The starting design was a 94-residue minibinder that laid its second and third helices across a largely helical face of its target, a DinB family protein from Flavobacteriaceae.

Target sequence: MDYLFTILIQNRKLLYAILRKTRTEDLFVIPDGFRNHLYWNIAHVVVTQQLITYGLSDLPLKVPPDWVKRYAKGTVPDNEAVPDSEITQLEELLLATIEQTREDFRNGIFKTYKAYTTSTGVRLGSLEEALAFNVYHEGLHLGAVLALKKAINA

Starting binder: HESFQEGFEELDEDARILFEFMALFALALVQDFENREFARQLFRAFAREQLALARDIFSDEEFGELEDLMRRLREAAFSGDPNSPEFQEFLQRQ

In silico complex, binder last:
């Protein structure tokens, strides 16, 4: 499992850099042909990691509850401004959520797992399989972030 | 044919980021999972979706280079010898 956590940490560091280096107004641009923006993709990664690990293990999430309503699968950005305090919190949680999950995994905190079938038909029957799927999912959103960056800078 | 490192170094920055992620993911699936069917199925789904996104990001030439490296990666990890010195050396450099 160490390789999966290493990839996640590396990717979260890249997302952290993008979140900090991108002009704030550009984080919320939805270019033509897109349904969401950079900020939504970055927050969605954090929320989904929590849902498919802690949520499906019947454990409390380590993110604000309203982020699930705003950034989970199936949501789209609304037109309400995101306060600077939330952006700062996302910057902190990008690495902290993966580091906490690694510690909790090593300490045997995850006891049960509710089986989950992905939209691609892959069945996840354990936390270990969910961690592999999370790498898959965060990798797809890395691709989306790179595509959004290219479209915004065009 | 060129090595993974040579092909990787010819990619632009964004394509390098994507290929490195995919290569590390393939390694993790091979090393961390005894259920090879799960690992193969998950990586195949991942590669398909990533290449679909990459087609919209990169020029035809850059996409072709990435697609070829991805094919070789999949073969090395899941159909060939995942311990090949060329593949392992590339991963260690990253």

The binder's helix 2 ran from target Leu146 toward Met1 and Tyr3, while helix 3 ran back past target Ala132, Tyr136 and Leu140 to Lys150. All structures and outcomes here came from computer prediction, not measurement. Each design was built on and compared with the best so far, called the parent, and substitutions always refer to the binder.

## Design 1: Asp32→Gly/Leu53→Glu

Asp32, at the end of helix 2, hydrogen-bonded to the backbone of target Met1 and touched Tyr3. Leu53, in helix 3, rested on target Gly143.

In this variant, the predicted interaction was greatly weakened. Gly32 only grazed target Met1, and Glu53 only grazed Leu140 and Ala144. Glycine may have loosened the helix, and a charge probably suited the nonpolar patch poorly.

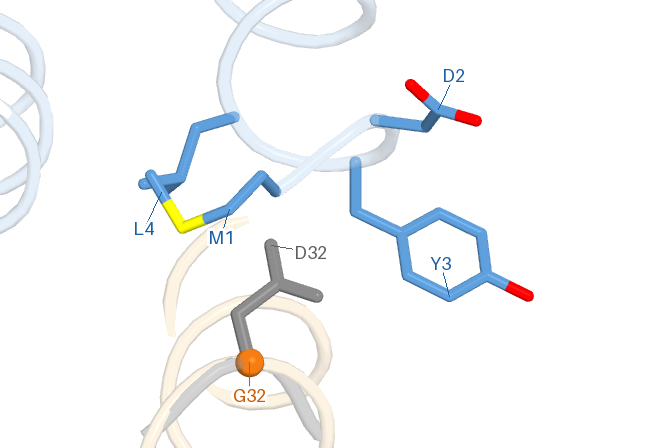
Asp32→Gly, with the old residue in gray, the new one in orange, and target Met1, Asp2, Tyr3 and Leu4 in blue. Here and below, any dashes link polar atoms that lie close in one sampled model; the discussion ignores those that don't recur across predictions.

## Design 2: Ile17→Tyr/Gln50→Thr

Ile17, in helix 2, touched target Leu142. Gln50, in helix 3, lay against target Leu140 and hydrogen-bonded to the Gly139 backbone.

Predicted binding was far worse than the parent's. Tyr17 reached target Leu14 as well as Leu142, but binder Leu18 and Phe21 both lost Leu142, and Thr50 hardly met target Leu140. The ring may have crowded its neighbors, or threonine may have been too short.

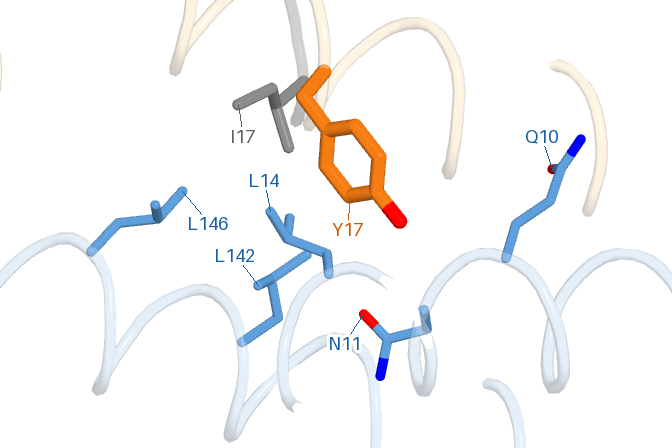
Ile17→Tyr near target Leu14, Leu142 and Leu146.

## Design 3: Ala28→Pro/Ala45→Pro

Ala28 sat against target Tyr3 and Leu4, and Ala45 against target Tyr136.

The pair seemed to hurt predicted binding severely, and the binder could not be placed reliably. Proline lacks the backbone hydrogen that a helix needs, so it may have distorted both contact helices.

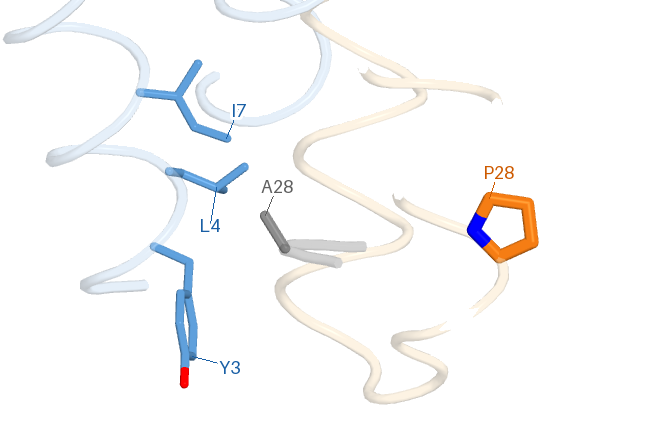
Ala28→Pro, overlaid on the parent's pose, beside target Tyr3, Leu4 and Ile7.

## Design 4: Leu18→Pro/Leu24→Met

Along helix 2, Leu18 contacted target Leu142 and Leu146, and Leu24 contacted target Ile7.

The modelled interaction became much weaker, with no dependable arrangement of the two proteins. Proline within the helix is the likelier culprit, although the methionine was never tested alone.

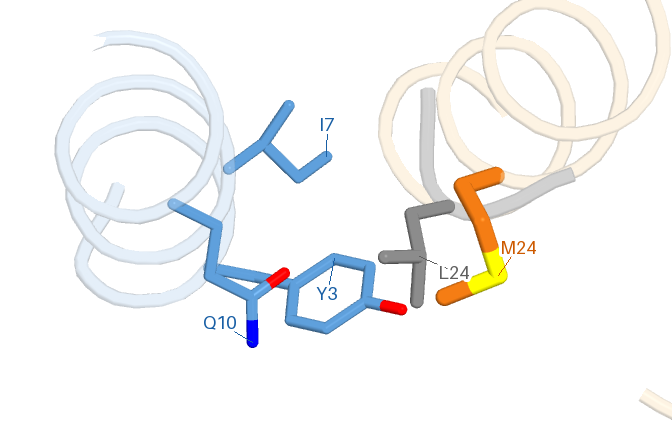
Leu24→Met near target Tyr3, Ile7 and Gln10.

## Design 5: Gln41→His/Ile57→Pro

In helix 3, Gln41 had no consistent target contact. Ile57 touched target Ala147 and made a backbone hydrogen bond to Lys150.

Computed binding fell far below the parent's. His41 brushed target Val122, and Pro57 kept Ala147 but lost the hydrogen bond. Contacts shifted as far away as binder Phe33, which left target Leu4, suggesting that proline changed how the helix sat.

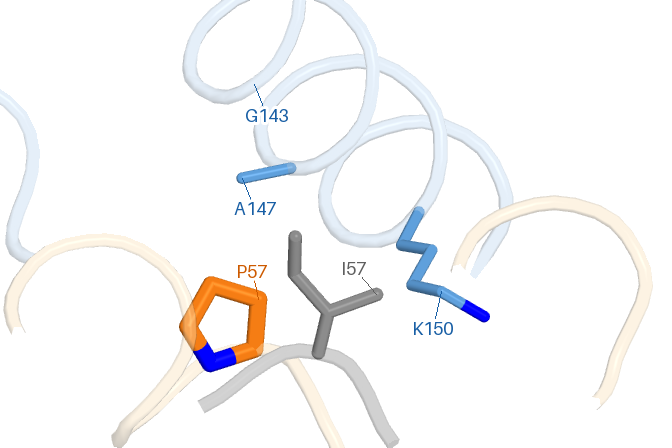
Ile57→Pro beside target Gly143, Ala147 and Lys150.

## Design 6: Phe25→Leu/Phe46→Ala

These rings lay mid-interface, Phe25 on target Leu4, Val135 and Tyr136, and Phe46 on target Tyr136, Gly139 and Leu140.

The substitutions appeared very damaging to predicted binding. Leu25 kept only Val135, and Ala46 only Tyr136. The smaller side chains probably left the hydrophobic center underfilled.

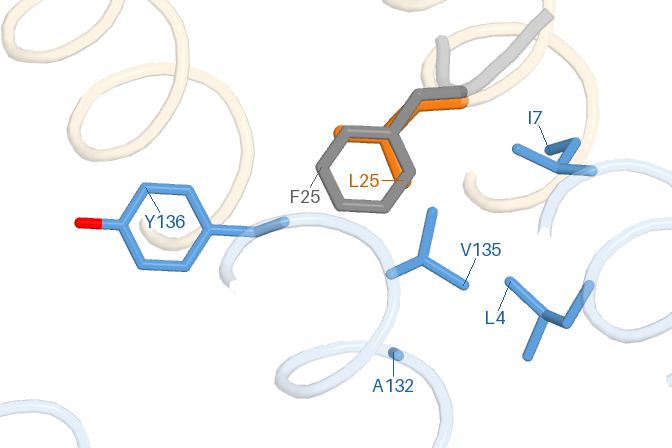
Phe25→Leu among target Leu4, Val135 and Tyr136.

## Design 7: Phe21→Glu/Phe46→Asn

From helix 2, Phe21 spanned target Ile7, Asn11, Val135, Gly139 and Leu142. Phe46 covered the adjoining patch around target Tyr136 and Leu140.

Here the predicted interaction was sharply weakened. Glu21 made only glancing contacts, and Asn46 retained just Tyr136. Smaller polar groups are costly to bury and presumably could not replace the rings on this mostly nonpolar surface.

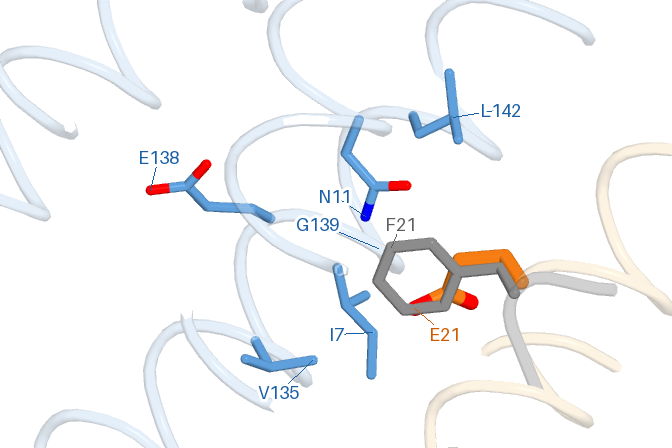
Phe21→Glu facing target Ile7, Asn11, Gly139 and Leu142.

## Design 8: Phe21→Asn/Gln50→Phe

Phe21 bridged the target helices carrying Asn11 and Val135, while Gln50 met target Gly139 and Leu140.

Binding was predicted to be much poorer than the parent's. Asn21 hydrogen-bonded to target Asn11 but lost the ring's packing, and Phe50 scarcely touched Leu140. The new bond was probably poor compensation, and phenylalanine may have been too bulky at position 50.

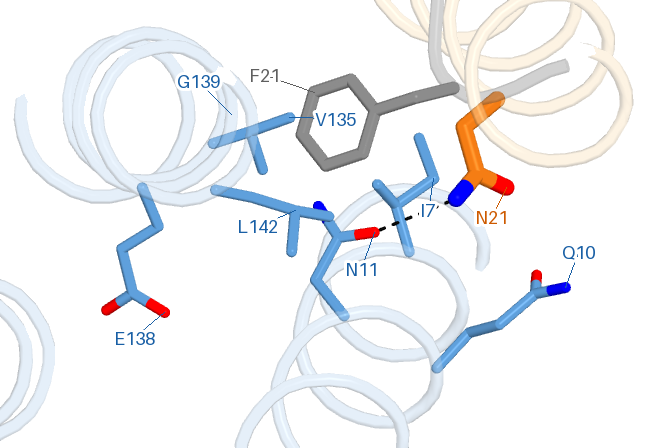
Phe21→Asn near target Ile7, Asn11 and Val135.

## Design 9: Asp14→Ile/Leu29→Phe

Asp14, early in helix 2, lay against target Leu146. Farther along, Leu29 only skimmed target Ala132.

This combination seemed to harm modelled binding badly, leaving no trustworthy placement. With no new contacts to read, the cause stayed unclear.

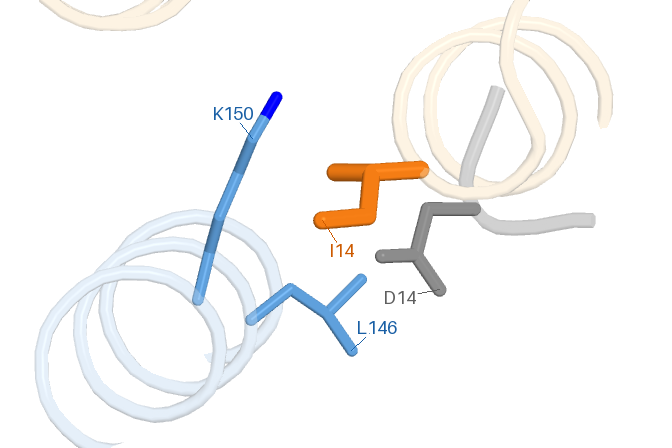
Asp14→Ile beside target Leu146 and Lys150.

## Design 10: Leu42→Phe/Phe46→Asn

Leu42 nestled against target Ala132, Phe133 and Tyr136. One turn along helix 3, Phe46 met target Tyr136, Gly139 and Leu140.

The computed interaction was greatly weakened, and the binder's position became uncertain. The pair may have overfilled one site while stripping nonpolar cover from the next.

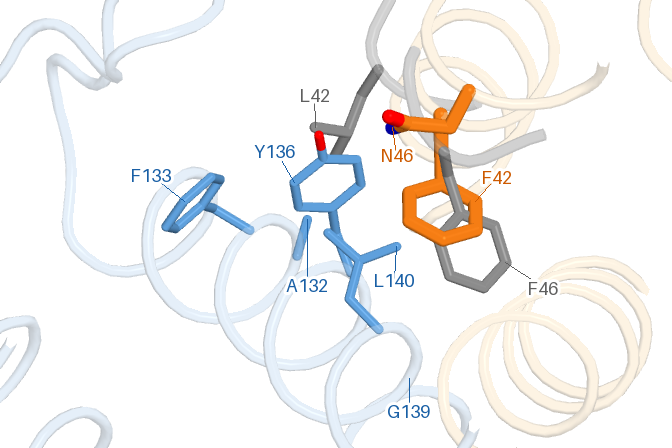
Leu42→Phe/Phe46→Asn, overlaid on the parent's pose, with target Ala132, Phe133, Tyr136 and Leu140.

## Design 11: Leu18→Ala/Gln41→Met

Leu18 leaned on target Leu142 and Leu146, whereas Gln41 had no lasting partner on the target.

Predicted binding was far below the parent's, and no reliable complex emerged. Losing leucine's nonpolar reach is a plausible cause, though the methionine cannot be excluded.

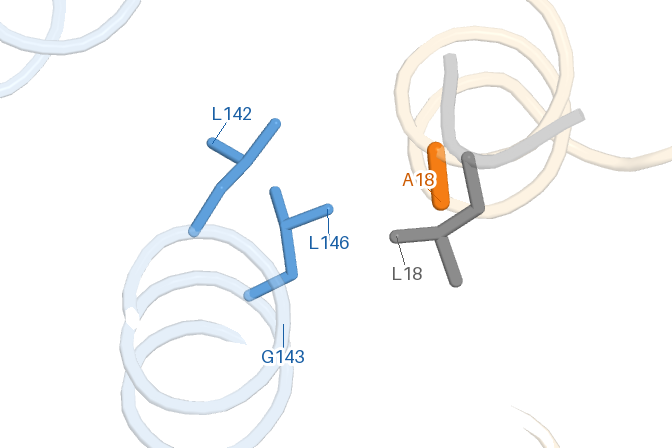
Leu18→Ala opposite target Leu142, Gly143 and Leu146.

## Design 12: Leu24→Gln/Gln50→Leu

Leu24 touched target Ile7. Gln50 touched target Leu140 and hydrogen-bonded to the Gly139 backbone.

The exchange seemed to help predicted binding, and this design became the parent. Gln24 kept Ile7 and added a hydrogen bond to target Gln10, while Leu50 gave up its predecessor's bond but stayed on Leu140. Binder Glu49 gained target Tyr136 and binder Leu53 gained Ala144, although binder Phe21 and Phe38 lost Leu142 and Ala132, respectively.

Each new side chain plausibly matched its neighbor, amide with amide and leucine with leucine, but neither can take sole credit. The bond to Gly139 was evidently dispensable here, so its loss alone is unlikely to explain designs 2 and 8.

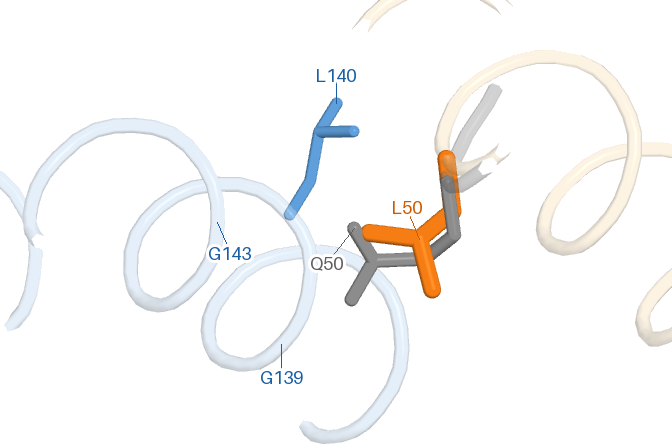
Gln50→Leu beside target Gly139, Leu140 and Gly143.

## Design 13: Asp14→Glu/Phe38→Asn

In the new parent, Asp14 touched target Leu146, and Phe38, early in helix 3, lay on target Val122, Leu124 and Glu129.

The predicted interaction was much weakened, with no well-defined placement. Removing the ring may have cost packing, but even the conservative change to glutamate could have contributed.

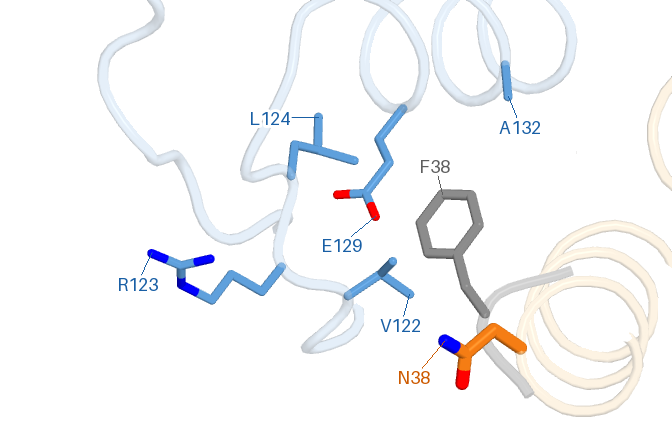
Phe38→Asn, overlaid on the parent's pose, near target Val122, Leu124 and Glu129.

## Design 14: Asp32→Ile/Leu53→Asn

Asp32 hydrogen-bonded to the backbone of target Met1, and Leu53 covered target Gly143 and Ala144.

Modelled binding was far worse than the parent's, and the docking was unreliable. As in design 1, a polar residue at position 53 may have suited this patch poorly, though position 32 changed both times too.

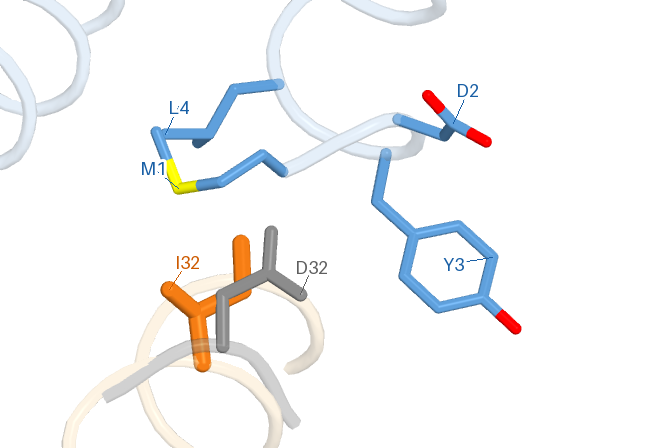
Asp32→Ile beside target Met1, Asp2 and Tyr3.

## Design 15: Asp14→Ser/Leu18→Phe

Asp14 and Leu18, a turn apart, both met target Leu146, and Leu18 also reached Leu142.

The pair appeared to cost a great deal of predicted binding, and the pose was left unresolved. Position 18 may need leucine's particular shape, or position 14 its aspartate.

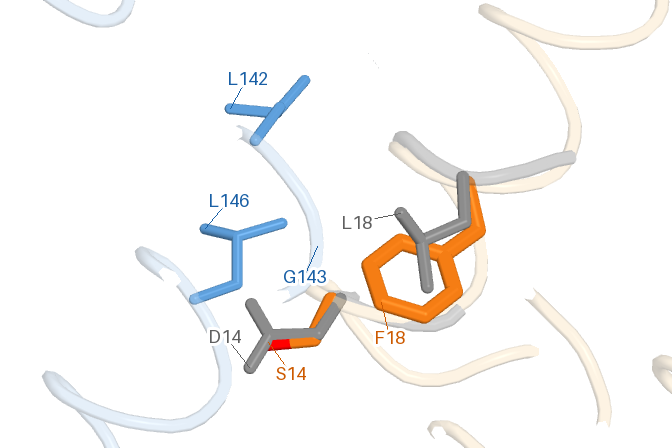
Asp14→Ser/Leu18→Phe facing target Leu142, Gly143 and Leu146.

## Design 16: Leu27→Gln/Asp32→His

Leu27, in helix 2, had no regular target contact in this parent. Asp32 touched target Met1 and hydrogen-bonded to its backbone.

The predicted interaction was roughly preserved, and the parent was retained. Gln27 also lacked a stable contact, while His32 rested on Met1 without the hydrogen bond. That bond therefore probably mattered little, and designs 1 and 14 likely suffered for other reasons.

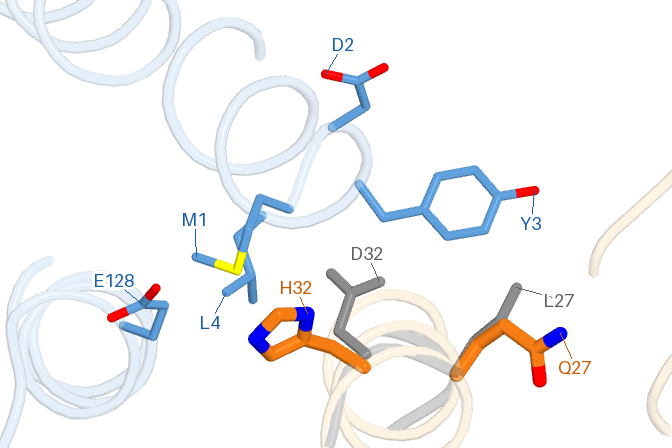
Leu27→Gln/Asp32→His with target Met1, Tyr3 and Glu128.

## Design 17: Ile57→Met/Phe87→Leu

Ile57 contacted target Ala147 and Lys150. Phe87, in helix 5, had no persistent contact with the target.

Predicted binding was better than the parent's, and both substitutions were kept. Met57 held the same contacts and added target Leu146, while Leu87 stayed off the interface. Methionine's longer, flexible chain may have fitted this edge better, although an indirect effect of Leu87 remains possible.

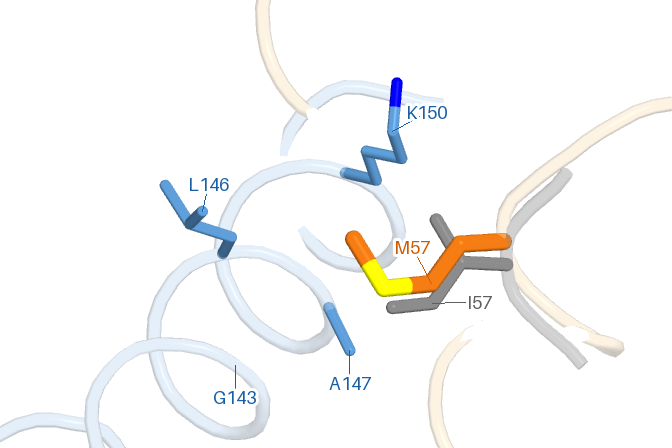
Ile57→Met beside target Leu146, Ala147 and Lys150.

## What this target wants

Design 17 was the best overall. It carried Leu24→Gln/Gln50→Leu/Ile57→Met/Phe87→Leu, and its predicted binding was far better than the starting design's, with a confidently modelled interface.

Final binder: HESFQEGFEELDEDARILFEFMAQFALALVQDFENREFARQLFRAFARELLALARDMFSDEEFGELEDLMRRLREAAFSGDPNSPELQEFLQRQ

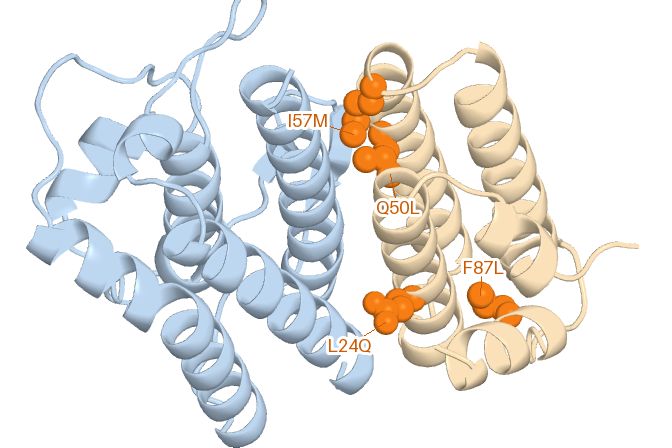
The final complex, with the target in pale blue, the binder in pale orange and side chains that differ from the start as orange spheres.

The predictions favor intact helices presenting a nonpolar center. On the binder, that means aromatic rings at 21, 25 and 46 over the target surface around Val135, Tyr136 and Gly139, flanked by leucines at 18, 42, 50 and 53. Binder Phe33 and Phe38 cover one end of the site, and a flexible methionine at 57 suits the other.

Polar side chains are favored at the rim. In the final model, binder Gln24 hydrogen-bonded to target Gln10, binder Glu49 did the same with target Tyr136, and binder Asp12 and Asp14 formed salt bridges with target Lys150. Every design that replaced Asp14 fared much worse, whereas position 32 tolerated histidine.

Because substitutions came in pairs, these preferences are inferences. Taken together, the predictions argue against prolines in the contact helices, smaller or polar replacements for the central rings, resizing binder Leu18, and polar side chains at position 53.